The binder covers a patch of the target where a few strands meet neighbouring loops. The middle of this patch is acidic, with two aspartates and a glutamate close together. To one side lies a greasy area formed by a leucine and a phenylalanine, bordered by a lysine and an arginine. To the other side, a histidine and a second glutamate form a more polar edge. The target is a PA14 domain-containing protein from Hyphomicrobiales, and the sequence shown may be only one domain of it. The binder is a nanobody, a single antibody domain that makes its contacts mainly through three loops, CDR1, CDR2 and CDR3. All structures and outcomes here are computed, not measured, and only experiments could confirm them.

Target sequence: MHRRHAIIALCTLLAAPLSAAAQTPIAGLKPADPQPTADKLAAGLAVNYHFDFTTNISKLNENGKTVGAPITHLEWDMGSGKVLTSDKDDGVQAHIFGFIRFPAPGTYVFEVNSNDGVRLEIGGKKIWEDGDVHADRLSPAIPVAVPSAGLYPIKILYFERKNTATLEVFWALPGGKRSSIPADAIVHLKR

Starting nanobody sequence: EVQLQASGGGFVQPGGSLRLSCAASGSITSILLVGWFRQAPGKEREFVSAIKTTRSGRSYYADSVKGRFTISRDNSKNTVYLQMNSLRAEDTATYYCAPADPSTLRALGDYWGQGTQVTVSS

The predicted pose of the binder on its target:
């Protein structure tokens, strides 16, 4: 019977998708104060490593004693290889820090893909946390209200236990689509 | 909302080749992972291949197609391609492209588009 299926027509107005994501933007981000001057900054984010296994971001050692080479981009799909700028494949805990530059005020949208656990903080606010052991897992779209252009503190806590590792952070500019965070948007105080 | 449309199917003899296209209605980089899936009559839909649209461009393949199929992308044309070589009768299916979950490689969402038929027979 080829005509039965006509029941579809009557649900048009009830279907406001409830979803999702029309979340209130995370607000209250604090810009760096004072704003660091260019002569005090180096490209990329700073990183300290602790080499031991963990299974949850809450147990990550933020005070790792190994200084790594700077993190110059935020799209790390590492497979089974070395984790970030470290020389280790497994058991890596990373405290990544510095500043992110927002070119304009407005509502940005962040997304984070991680394997294993991650916490992202910007301007003193937690943007995302997915802190246990898991394969690649993409966050929802996370709206973030940026009150002014300029540099904001950024902290990324990240760990990889075993096997593959991924850390990818994307943004959309106000009114824009997901894109890479450009290399010149991430800087750290010279060490 | 970016929609994906598969095309390029056809009839081919065993050992032959076809190239499928997955065209996006907008920027394909707004979809983190674009996957190819196929469904033969009477069978469940199965994963074939996927590619990230990001810096890494990492590709994924089902074991049954590894070495014979190659996925690629052209972000400037908002298109993903599946080059299918050394085709076999068991590759006969309707092929679909859809956003995929990077954790599970399962298709996301309910909408699949029309798909494109690939038929491999002597």
């Amino acid at each position: 019977m080829h005509r039965r299926h006509a029941i579809i027509a009557l649900c048009t107005l009830l279907a406001a998708p409830l979803s999702a994501a029309a979340q209130t933007p995370i607000a209250g981000l604090k810009p760096a104060d004072p704003q660091p001057t260019a002569d005090k900054l180096a490209a990329g984010l700073a990183v300290n490593y602790h080499f031991d296994f963990t299974t949850n971001i809450s147990k990550l050692n933020e005070n790792g004693k190994t200084v790594g080479a700077p993190i110059t981009h935020l799209e790390w799909d590492m497979g089974s290889g070395k984790v970030l700028t470290s020389d280790k494949d497994d058991g890596v805990q990373a405290h990544i820090f510095g500043f992110i530059r927002f070119p304009a005020p407005g509502t940005y949208v962040f997304e984070v893909n991680s394997n294993d656990g991650v916490r992202l903080e910007i301007g003193g606010k937690k943007i995302w946390e997915d802190g246990d052991v898991h394969a690649d897992r993409l966050s929802p779209a996370i709206p973030v209200a940026v009150p002014s252009a300029g540099l904001y503190p950024i902290k990324i806590l990240y760990f990889e236990r075993k096997n593959t590792a991924t850390l990818e952070v994307f943004w959309a500019l106000p009114g824009g689509k997901r894109s890479s965070i450009p290399a010149d948007a991430i800087v750290h105080l010279k060490r | 909302e970016v929609q994906l449309q598969a095309s390029g199917g056809g009839f081919v003899q065993p050992g032959g080749s076809l190239r499928l296209s997955c065209a996006a209605s907008g920027s394909i980089t707004s979809i983190l992972l674009v996957g190819w899936f196929r469904q033969a009559p009477g069978k469940e839909r199965e994963f074939v291949s996927a590619i990230k649209t990001t810096r890494s461009g990492r590709s994924y393949y089902a074991d049954s197609v590894k070495g014979r199929f190659t996925i690629s992308r052209d972000n400037s044309k908002n298109t993903v391609y599946l080059q299918m070589n050394s085709l076999r009768a068991e590759d006969t299916a309707t092929y679909y492209c859809a956003p995929a979950d990077p954790s599970t490689l399962r298709a996301l969402g309910d909408y699949w588009g029309q798909g494109t038929q690939v038929t491999v027979s002597s």

Residues are numbered sequentially along each chain. In the starting model, the binder's CDR2 supplies most of the polar contacts. Lys52 forms salt bridges with the target's Asp77, Asp136 and Glu168, and Arg58 forms another with Asp77. Ser56 hydrogen-bonds to Asp77, Arg55 lies against His73 and Glu75, and Thr54 rests on Phe170. From CDR1, Leu32 sits against Leu138 and Phe170, while the backbone of Ser30 hydrogen-bonds to Arg178. From CDR3, the side chain of Ser103 reaches the backbone of Asp136. Each step below tests one swap on the parent sequence, meaning the best design so far.

## Step 1: threonine 54 to glycine

Here the swap of threonine 54 to glycine, in CDR2, is examined. Binding to the target is predicted to be enhanced by it, and the swap is carried forward. Thr54 rests on the target's Phe170, whereas Gly54 has no side chain and only grazes Glu75. Nearby, the binder's Ser56 also loses its hydrogen bond to Asp77. The contacts therefore do not explain the gain. One possible inference is that the loop benefits from the smaller residue.

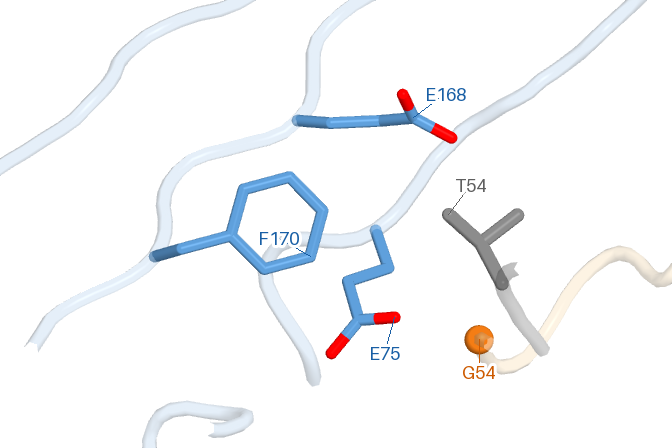
Close-up of threonine 54 to glycine, with the old side chain in gray, the new residue in orange and the target's Glu75, Glu168 and Phe170 in blue. Throughout, dashed lines are the polar contacts of just the one model drawn; the description keeps to bonds found in a majority of the models.

## Step 2: arginine 58 to tryptophan

Should arginine 58 in CDR2 be swapped to tryptophan, recognition of the target is predicted to deteriorate greatly. The parent sequence is kept. Arg58 lies against the target's Asp77 and forms a salt bridge with it. For Trp58 the model gives no placement that can be trusted, so its new contacts cannot be read. The likely reason is charge: tryptophan is large and aromatic but neutral, and cannot replace a positive partner for an aspartate.

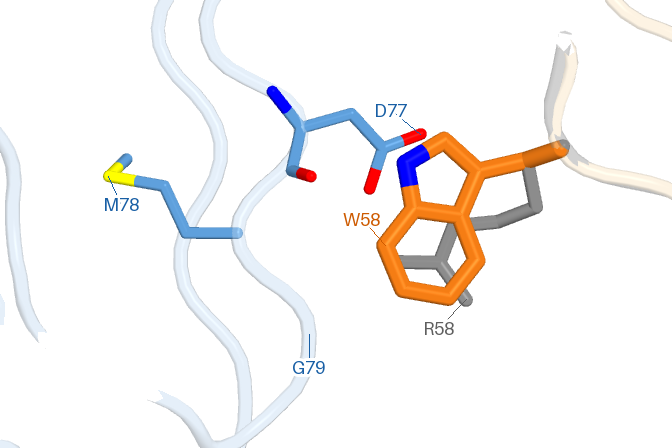
Close-up of arginine 58 to tryptophan, laid onto the pose of the earlier design, near the target's Asp77, Met78 and Gly79.

## Step 3: threonine 29 to serine

Threonine 29 to serine, in CDR1: no real change in predicted binding. The parent sequence stays as it was. Thr29 sits at the margin of the interface, where it makes only slight contact with the target's Arg178, and Ser29 does the same. The two side chains are both small and polar, differing by one methyl group, which probably matters little at so marginal a position.

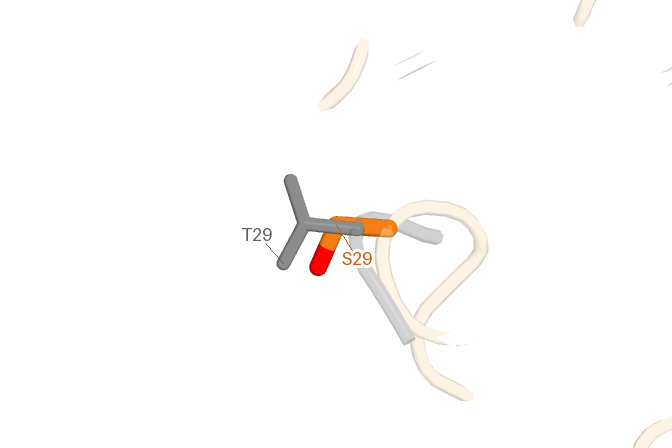
Close-up of threonine 29 to serine, where no target residue lies close enough to be drawn.

## Step 4: arginine 55 to glutamine

Against the target, the variant with arginine 55 in CDR2 swapped to glutamine is predicted to perform much worse than the parent sequence, which is retained. In the parent, Arg55 lies against the target's His73 and Glu75, hydrogen-bonds to His73 through its side chain, and hydrogen-bonds to Glu75 through its backbone. Gln55 keeps the backbone bond and some contact with Glu75 but loses His73 altogether. Glutamine is also uncharged, so the loss of a positive charge beside Glu75 probably contributes.

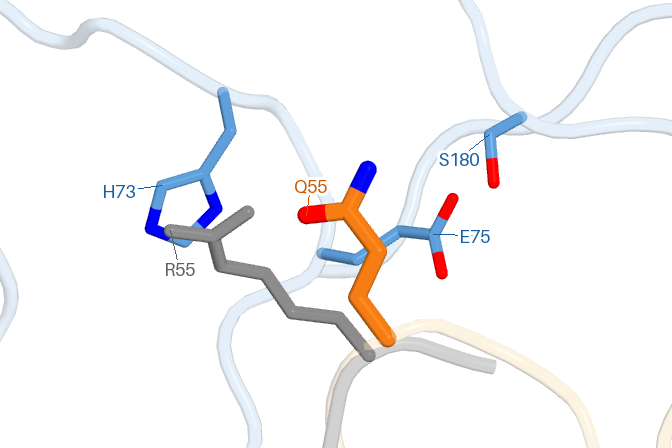
Close-up of arginine 55 to glutamine, with the target's His73, Glu75 and Ser180.

## Step 5: arginine 58 to lysine

The model estimates that swapping arginine 58 to lysine diminishes binding, and the parent sequence is kept. This is a gentler test of the position examined in step 2, because the positive charge is preserved. Lys58 still lies against the target's Asp77 and still forms the salt bridge, so the listed contacts do not account for the loss. What can be inferred is that a positive charge alone is not enough here, and that the larger charged group of arginine suits the site better.

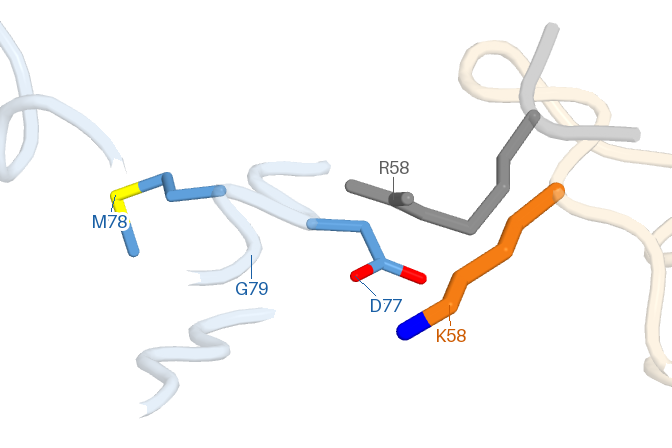
Close-up of arginine 58 to lysine, with the target's Asp77, Met78 and Gly79.

## Step 6: serine 103 to tyrosine

In silico, the affinity of the variant with serine 103 in CDR3 swapped to tyrosine declines relative to the parent sequence, which remains in place. In the parent, Ser103 makes only light contact with the target's Asp136 and Arg137. Tyr103 settles against Ala135 and Asp136, and the binder's Ser56 regains a hydrogen bond to Asp77. The variant thus shows more contact but a poorer prediction. The bulk of the aromatic ring may carry a cost that these contacts do not reveal.

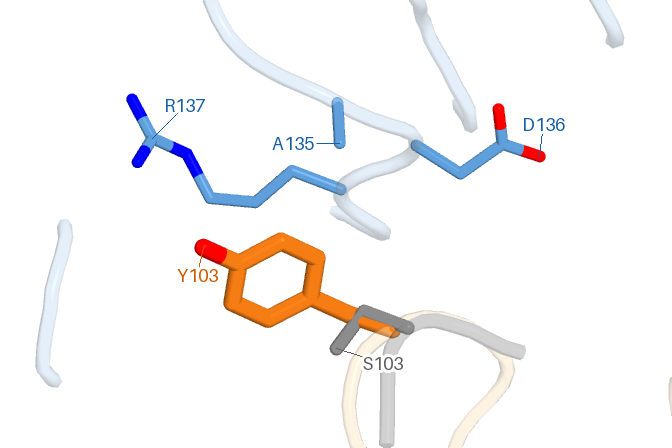
Close-up of serine 103 to tyrosine, with the target's Ala135, Asp136 and Arg137.

## Step 7: proline 102 to valine

Here the swap of proline 102 to valine, in CDR3, is examined. Predicted binding to the target is enhanced by it, and valine joins the parent sequence alongside Gly54. Pro102 rests on the target's Leu138. Val102 touches Leu138 only lightly, along with Asn113 and Asp136, so the contacts do not explain the improvement. Both side chains are nonpolar, but proline is the more rigid residue, and relief from that rigidity is a possible reason.

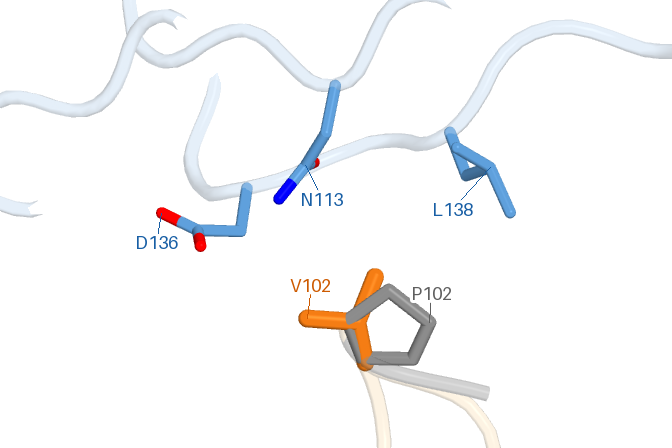
Close-up of proline 102 to valine, with the target's Asn113, Asp136 and Leu138.

## Step 8: leucine 32 to isoleucine

Should leucine 32 in CDR1 be swapped to isoleucine, recognition of the target is predicted to improve. The swap is carried forward, so the parent sequence now holds Gly54, Val102 and Ile32. Leu32 lies against the target's Leu138 and Phe170. Ile32 keeps both neighbours and adds Arg178, while the pose shifts and the binder's Ser30 loses its contact with Lys177. The two side chains are equally greasy and equal in size, so the difference probably lies in shape, with the branched isoleucine fitting this pocket edge better.

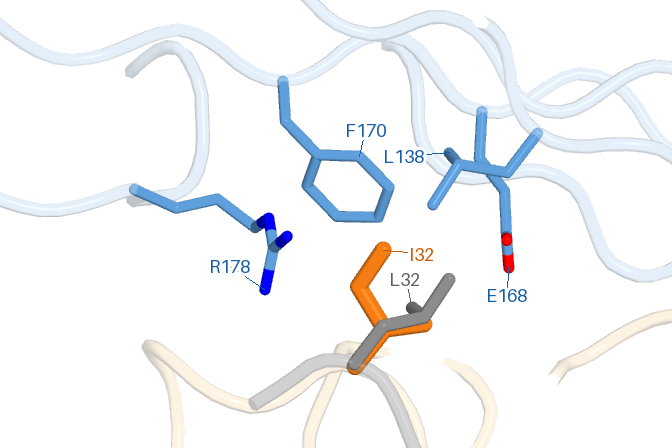
Close-up of leucine 32 to isoleucine, with the target's Leu138, Glu168, Phe170 and Arg178.

## Step 9: isoleucine 31 to leucine

Isoleucine 31 to leucine, in CDR1: a worse binder, by prediction. The parent sequence is unchanged. This swap is the reverse in kind of the previous one, at the neighbouring position. Ile31 makes only slight contact with the target's Arg178, and Leu31 does no more and no less. Nothing in the contacts explains the decline, and the cause is left open.

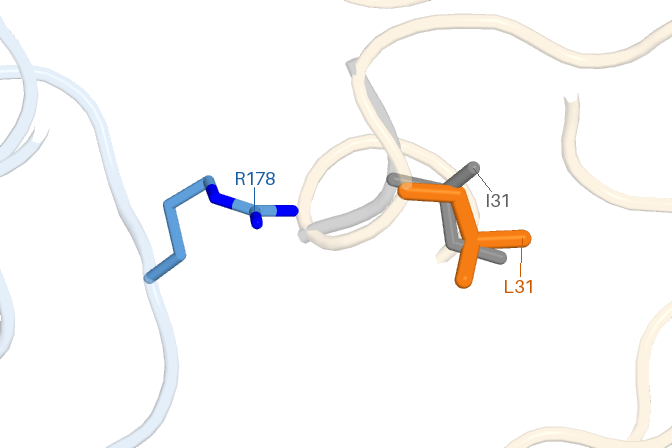
Close-up of isoleucine 31 to leucine, with the target's Arg178.

## Step 10: glycine 54 to threonine

Against the target, the variant with glycine 54 swapped back to threonine is predicted to perform worse than the parent sequence, which keeps its glycine. The swap undoes step 1 in the presence of Val102 and Ile32. Thr54 gains a hydrogen bond to the target's Glu168 and rests on Phe170, where Gly54 only grazed Glu75. In exchange, the pose shifts and the binder's Arg55 no longer lies against Glu75. That loss beside an acidic residue may outweigh what threonine gains.

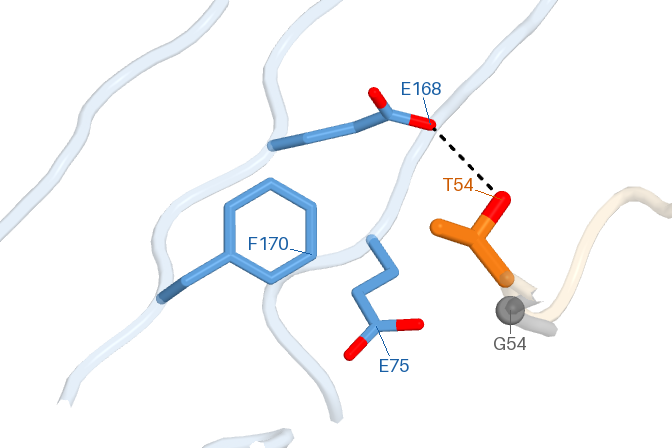
Close-up of glycine 54 to threonine, with the target's Glu75, Glu168 and Phe170.

## Step 11: valine 102 to alanine

The model estimates that swapping valine 102 to alanine strongly diminishes binding, and the parent sequence stands. In this parent, Val102 lies firmly against the target's Leu138. Ala102 loses that contact and only brushes Asn113 and Asp136. The pose also shifts, and the binder's Ser56 gains a hydrogen bond to Asp77 that does not rescue the prediction. Alanine is probably too small to fill the space beside the leucine.

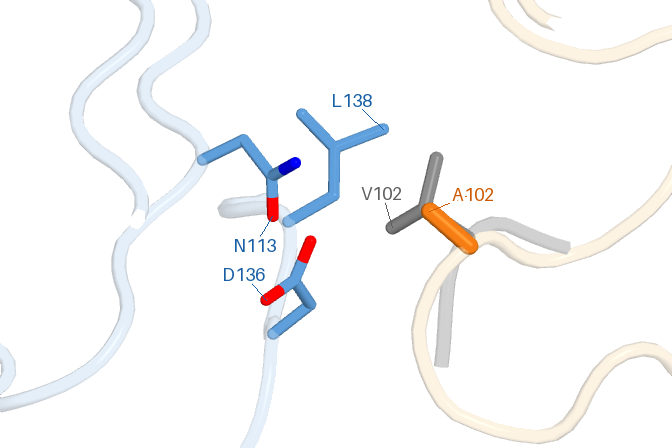
Close-up of valine 102 to alanine, with the target's Asn113, Asp136 and Leu138.

## Step 12: valine 102 to proline

In silico, the affinity of the variant with valine 102 returned to proline falls far below that of the parent sequence, so valine stays. The direction agrees with step 7, now with Ile32 present. Pro102 still rests on the target's Leu138, as Val102 does, and the binder's Ser30 gains contact with Lys177. The contacts do not explain so large a loss. As in step 7, the rigidity of proline is a plausible but unproven reason.

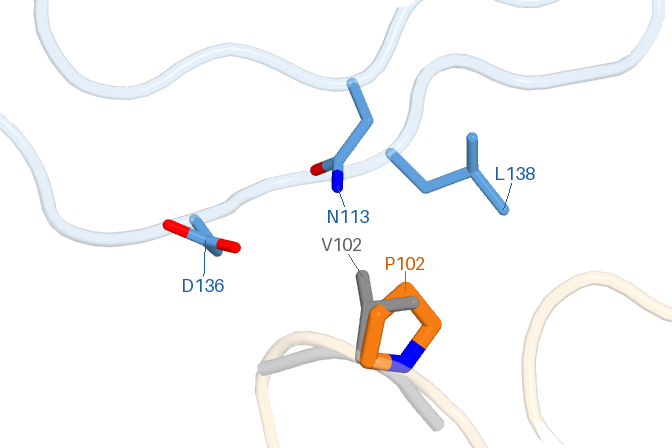
Close-up of valine 102 to proline, with the target's Asn113, Asp136 and Leu138.

## Step 13: valine 102 to tryptophan

Here the swap of valine 102 to tryptophan is examined. Binding to the target is predicted to be greatly diminished by it, and the parent sequence is retained. Val102 rests on the target's Leu138, but the model cannot place the Trp102 variant reliably, so no new contacts can be described. Tryptophan is nonpolar enough for a greasy neighbour, which makes its size the likelier problem.

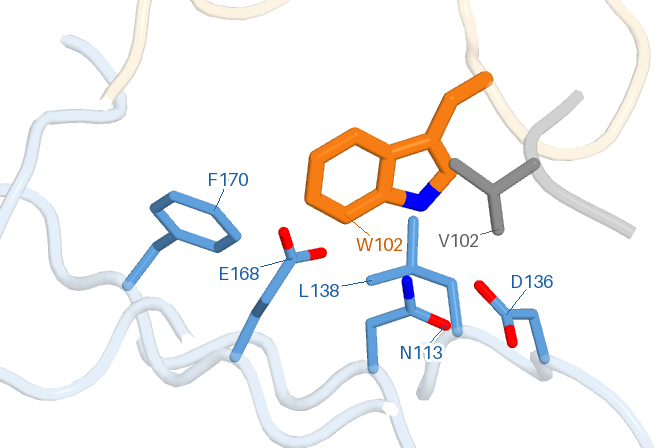
Close-up of valine 102 to tryptophan, with the target's Asn113, Asp136, Leu138, Glu168 and Phe170.

## Step 14: arginine 58 to lysine

Should arginine 58 be swapped to lysine in the current parent sequence, recognition of the target is predicted to deteriorate, as it did in step 5. Arginine is kept. Lys58 again lies against the target's Asp77 and keeps the salt bridge. Around it the pose shifts: the binder's Lys52 comes to rest on Glu168 and Tyr60 hydrogen-bonds to Asp77, while Ser56 moves off Asp77. The preference for arginine's larger charged group thus seems to hold in both backgrounds.

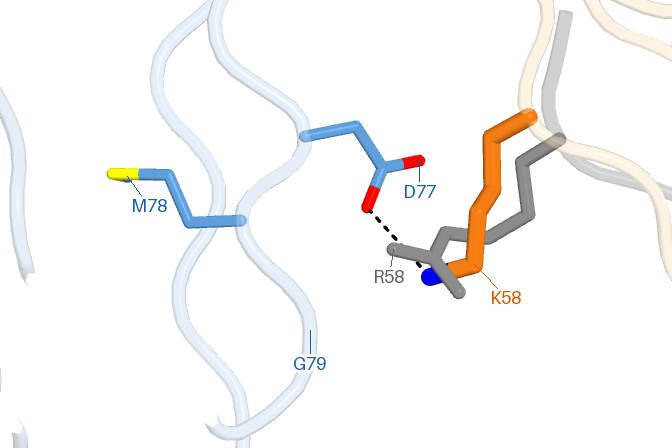
Close-up of arginine 58 to lysine in the later parent, with the target's Asp77, Met78 and Gly79.

## Step 15: serine 30 to aspartate

Serine 30 to aspartate, in CDR1: a much worse binder, by prediction. The parent sequence is kept. The backbone of Ser30 hydrogen-bonds to the target's Arg178, and that of Asp30 still does. The new acidic side chain even forms a salt bridge with Lys177, as its charge would suggest. The pose shifts, however, and the listed contacts do not explain the large loss. A sensible charge pairing is evidently no guarantee of a better prediction.

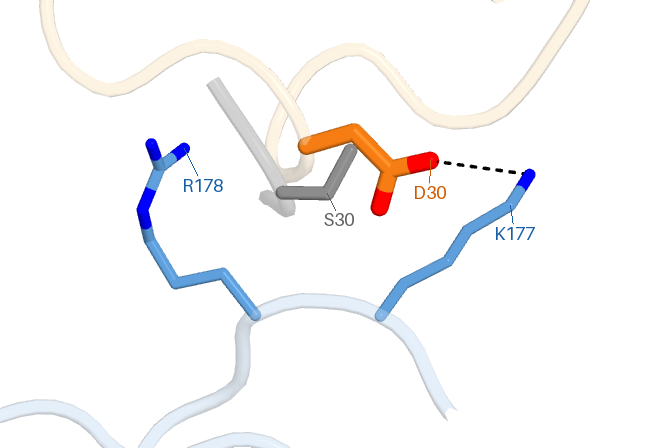
Close-up of serine 30 to aspartate, with the target's Lys177 and Arg178.

## Step 16: arginine 55 to asparagine

Against the target, the variant with arginine 55 swapped to asparagine is predicted to perform worse than the parent sequence, which again stays. Arg55 contacts the target's His73 and Glu75 with its side chain and hydrogen-bonds to Glu75 through its backbone. Asn55 retains only the backbone bond, and the pose shifts. As with glutamine in step 4, the replacement is shorter and uncharged, which probably explains why it cannot do arginine's work.

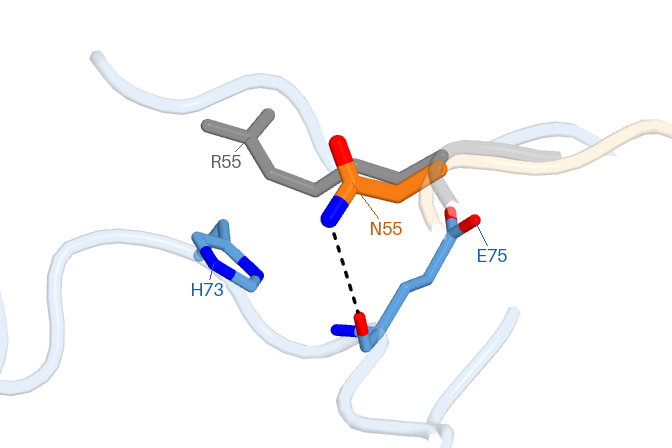
Close-up of arginine 55 to asparagine, with the target's His73 and Glu75.

## Step 17: lysine 52 to phenylalanine

The model estimates that swapping lysine 52 in CDR2 to phenylalanine strongly diminishes binding, and the parent sequence is kept. Lys52 forms salt bridges with three acidic target residues, Asp77, Asp136 and Glu168. The model offers no dependable placement for Phe52. The likely reason is plain: a neutral aromatic ring leaves three negative charges without their positive partner.

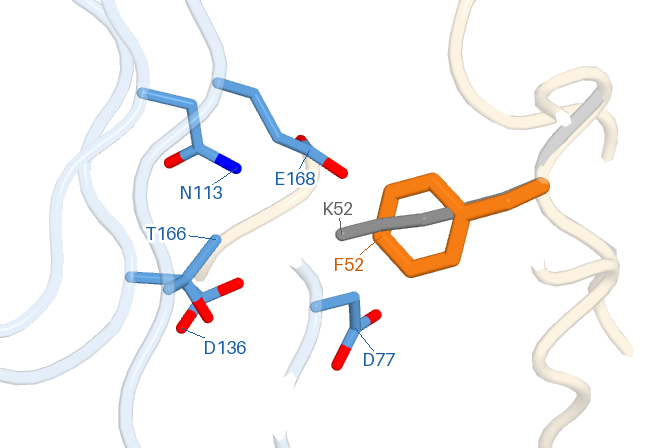
Close-up of lysine 52 to phenylalanine, laid onto the pose of the earlier design, with the target's Asp77, Asn113, Asp136, Thr166 and Glu168.

## Step 18: lysine 52 to arginine

In silico, the affinity of the variant with lysine 52 swapped to arginine declines sharply relative to the parent sequence, which is retained. Arg52 keeps the salt bridges with the target's Asp136 and Glu168 but loses the one with Asp77. The pose shifts, the binder's Ser56 gains a hydrogen bond to Asp77, and Arg58 adds a salt bridge with Asp136. Since the charge is unchanged, the bulkier arginine probably fits less well among the three acids.

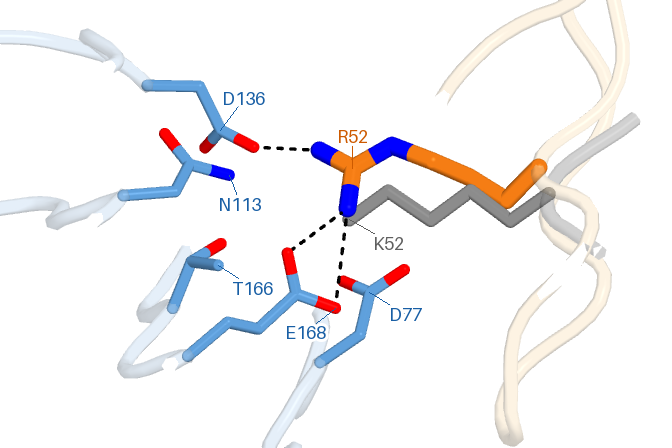
Close-up of lysine 52 to arginine, with the target's Asp77, Asn113, Asp136, Thr166 and Glu168.

## The resulting design

The best design overall carries three swaps: threonine 54 to glycine, proline 102 to valine and leucine 32 to isoleucine. It is predicted to bind far better than the starting nanobody, and its interface is modelled with confidence.

Final nanobody sequence: EVQLQASGGGFVQPGGSLRLSCAASGSITSIILVGWFRQAPGKEREFVSAIKTGRSGRSYYADSVKGRFTISRDNSKNTVYLQMNSLRAEDTATYYCAPADVSTLRALGDYWGQGTQVTVSS

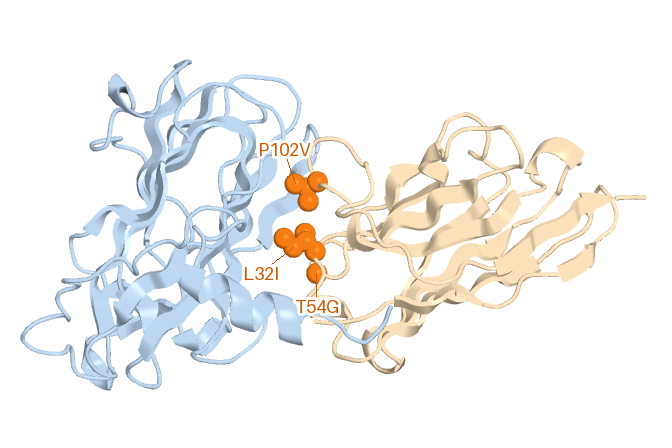
The whole final complex, with the target in pale blue, the binder in pale orange and the side chains that differ from the start as orange spheres.

## What this target wants from a binder

The predictions favor a binder that sets positive charge against the target's acidic centre. Position 52 wants lysine, which reaches Asp77, Asp136 and Glu168 together; both a neutral ring and the equally charged arginine fare much worse. Position 58 wants arginine beside Asp77, since lysine loses ground in two backgrounds and tryptophan loses far more. Position 55 also wants arginine, whose side chain serves His73 and Glu75 in a way that glutamine and asparagine do not.

Beside this charged centre, the greasy area around Leu138 and Phe170 favors compact, branched side chains. Isoleucine is preferred to leucine at position 32. At position 102, valine is preferred to alanine, proline and tryptophan, which suggests a site that needs filling but not crowding. Position 54 favors glycine over threonine in both directions of the test, although the contacts alone would suggest the opposite.

Some positions are best left alone. Aspartate at 30, leucine at 31 and tyrosine at 103 are all predicted to weaken binding, while serine and threonine at 29 are interchangeable. More contacts do not reliably mean a better prediction: the hydrogen bond from Ser56 to Asp77 reappears in several weaker variants and is absent from the best design. The predictions therefore favor keeping the three basic residues of CDR2, filling the greasy area with modest branched side chains, and avoiding bulky aromatics at the positions where they were tried.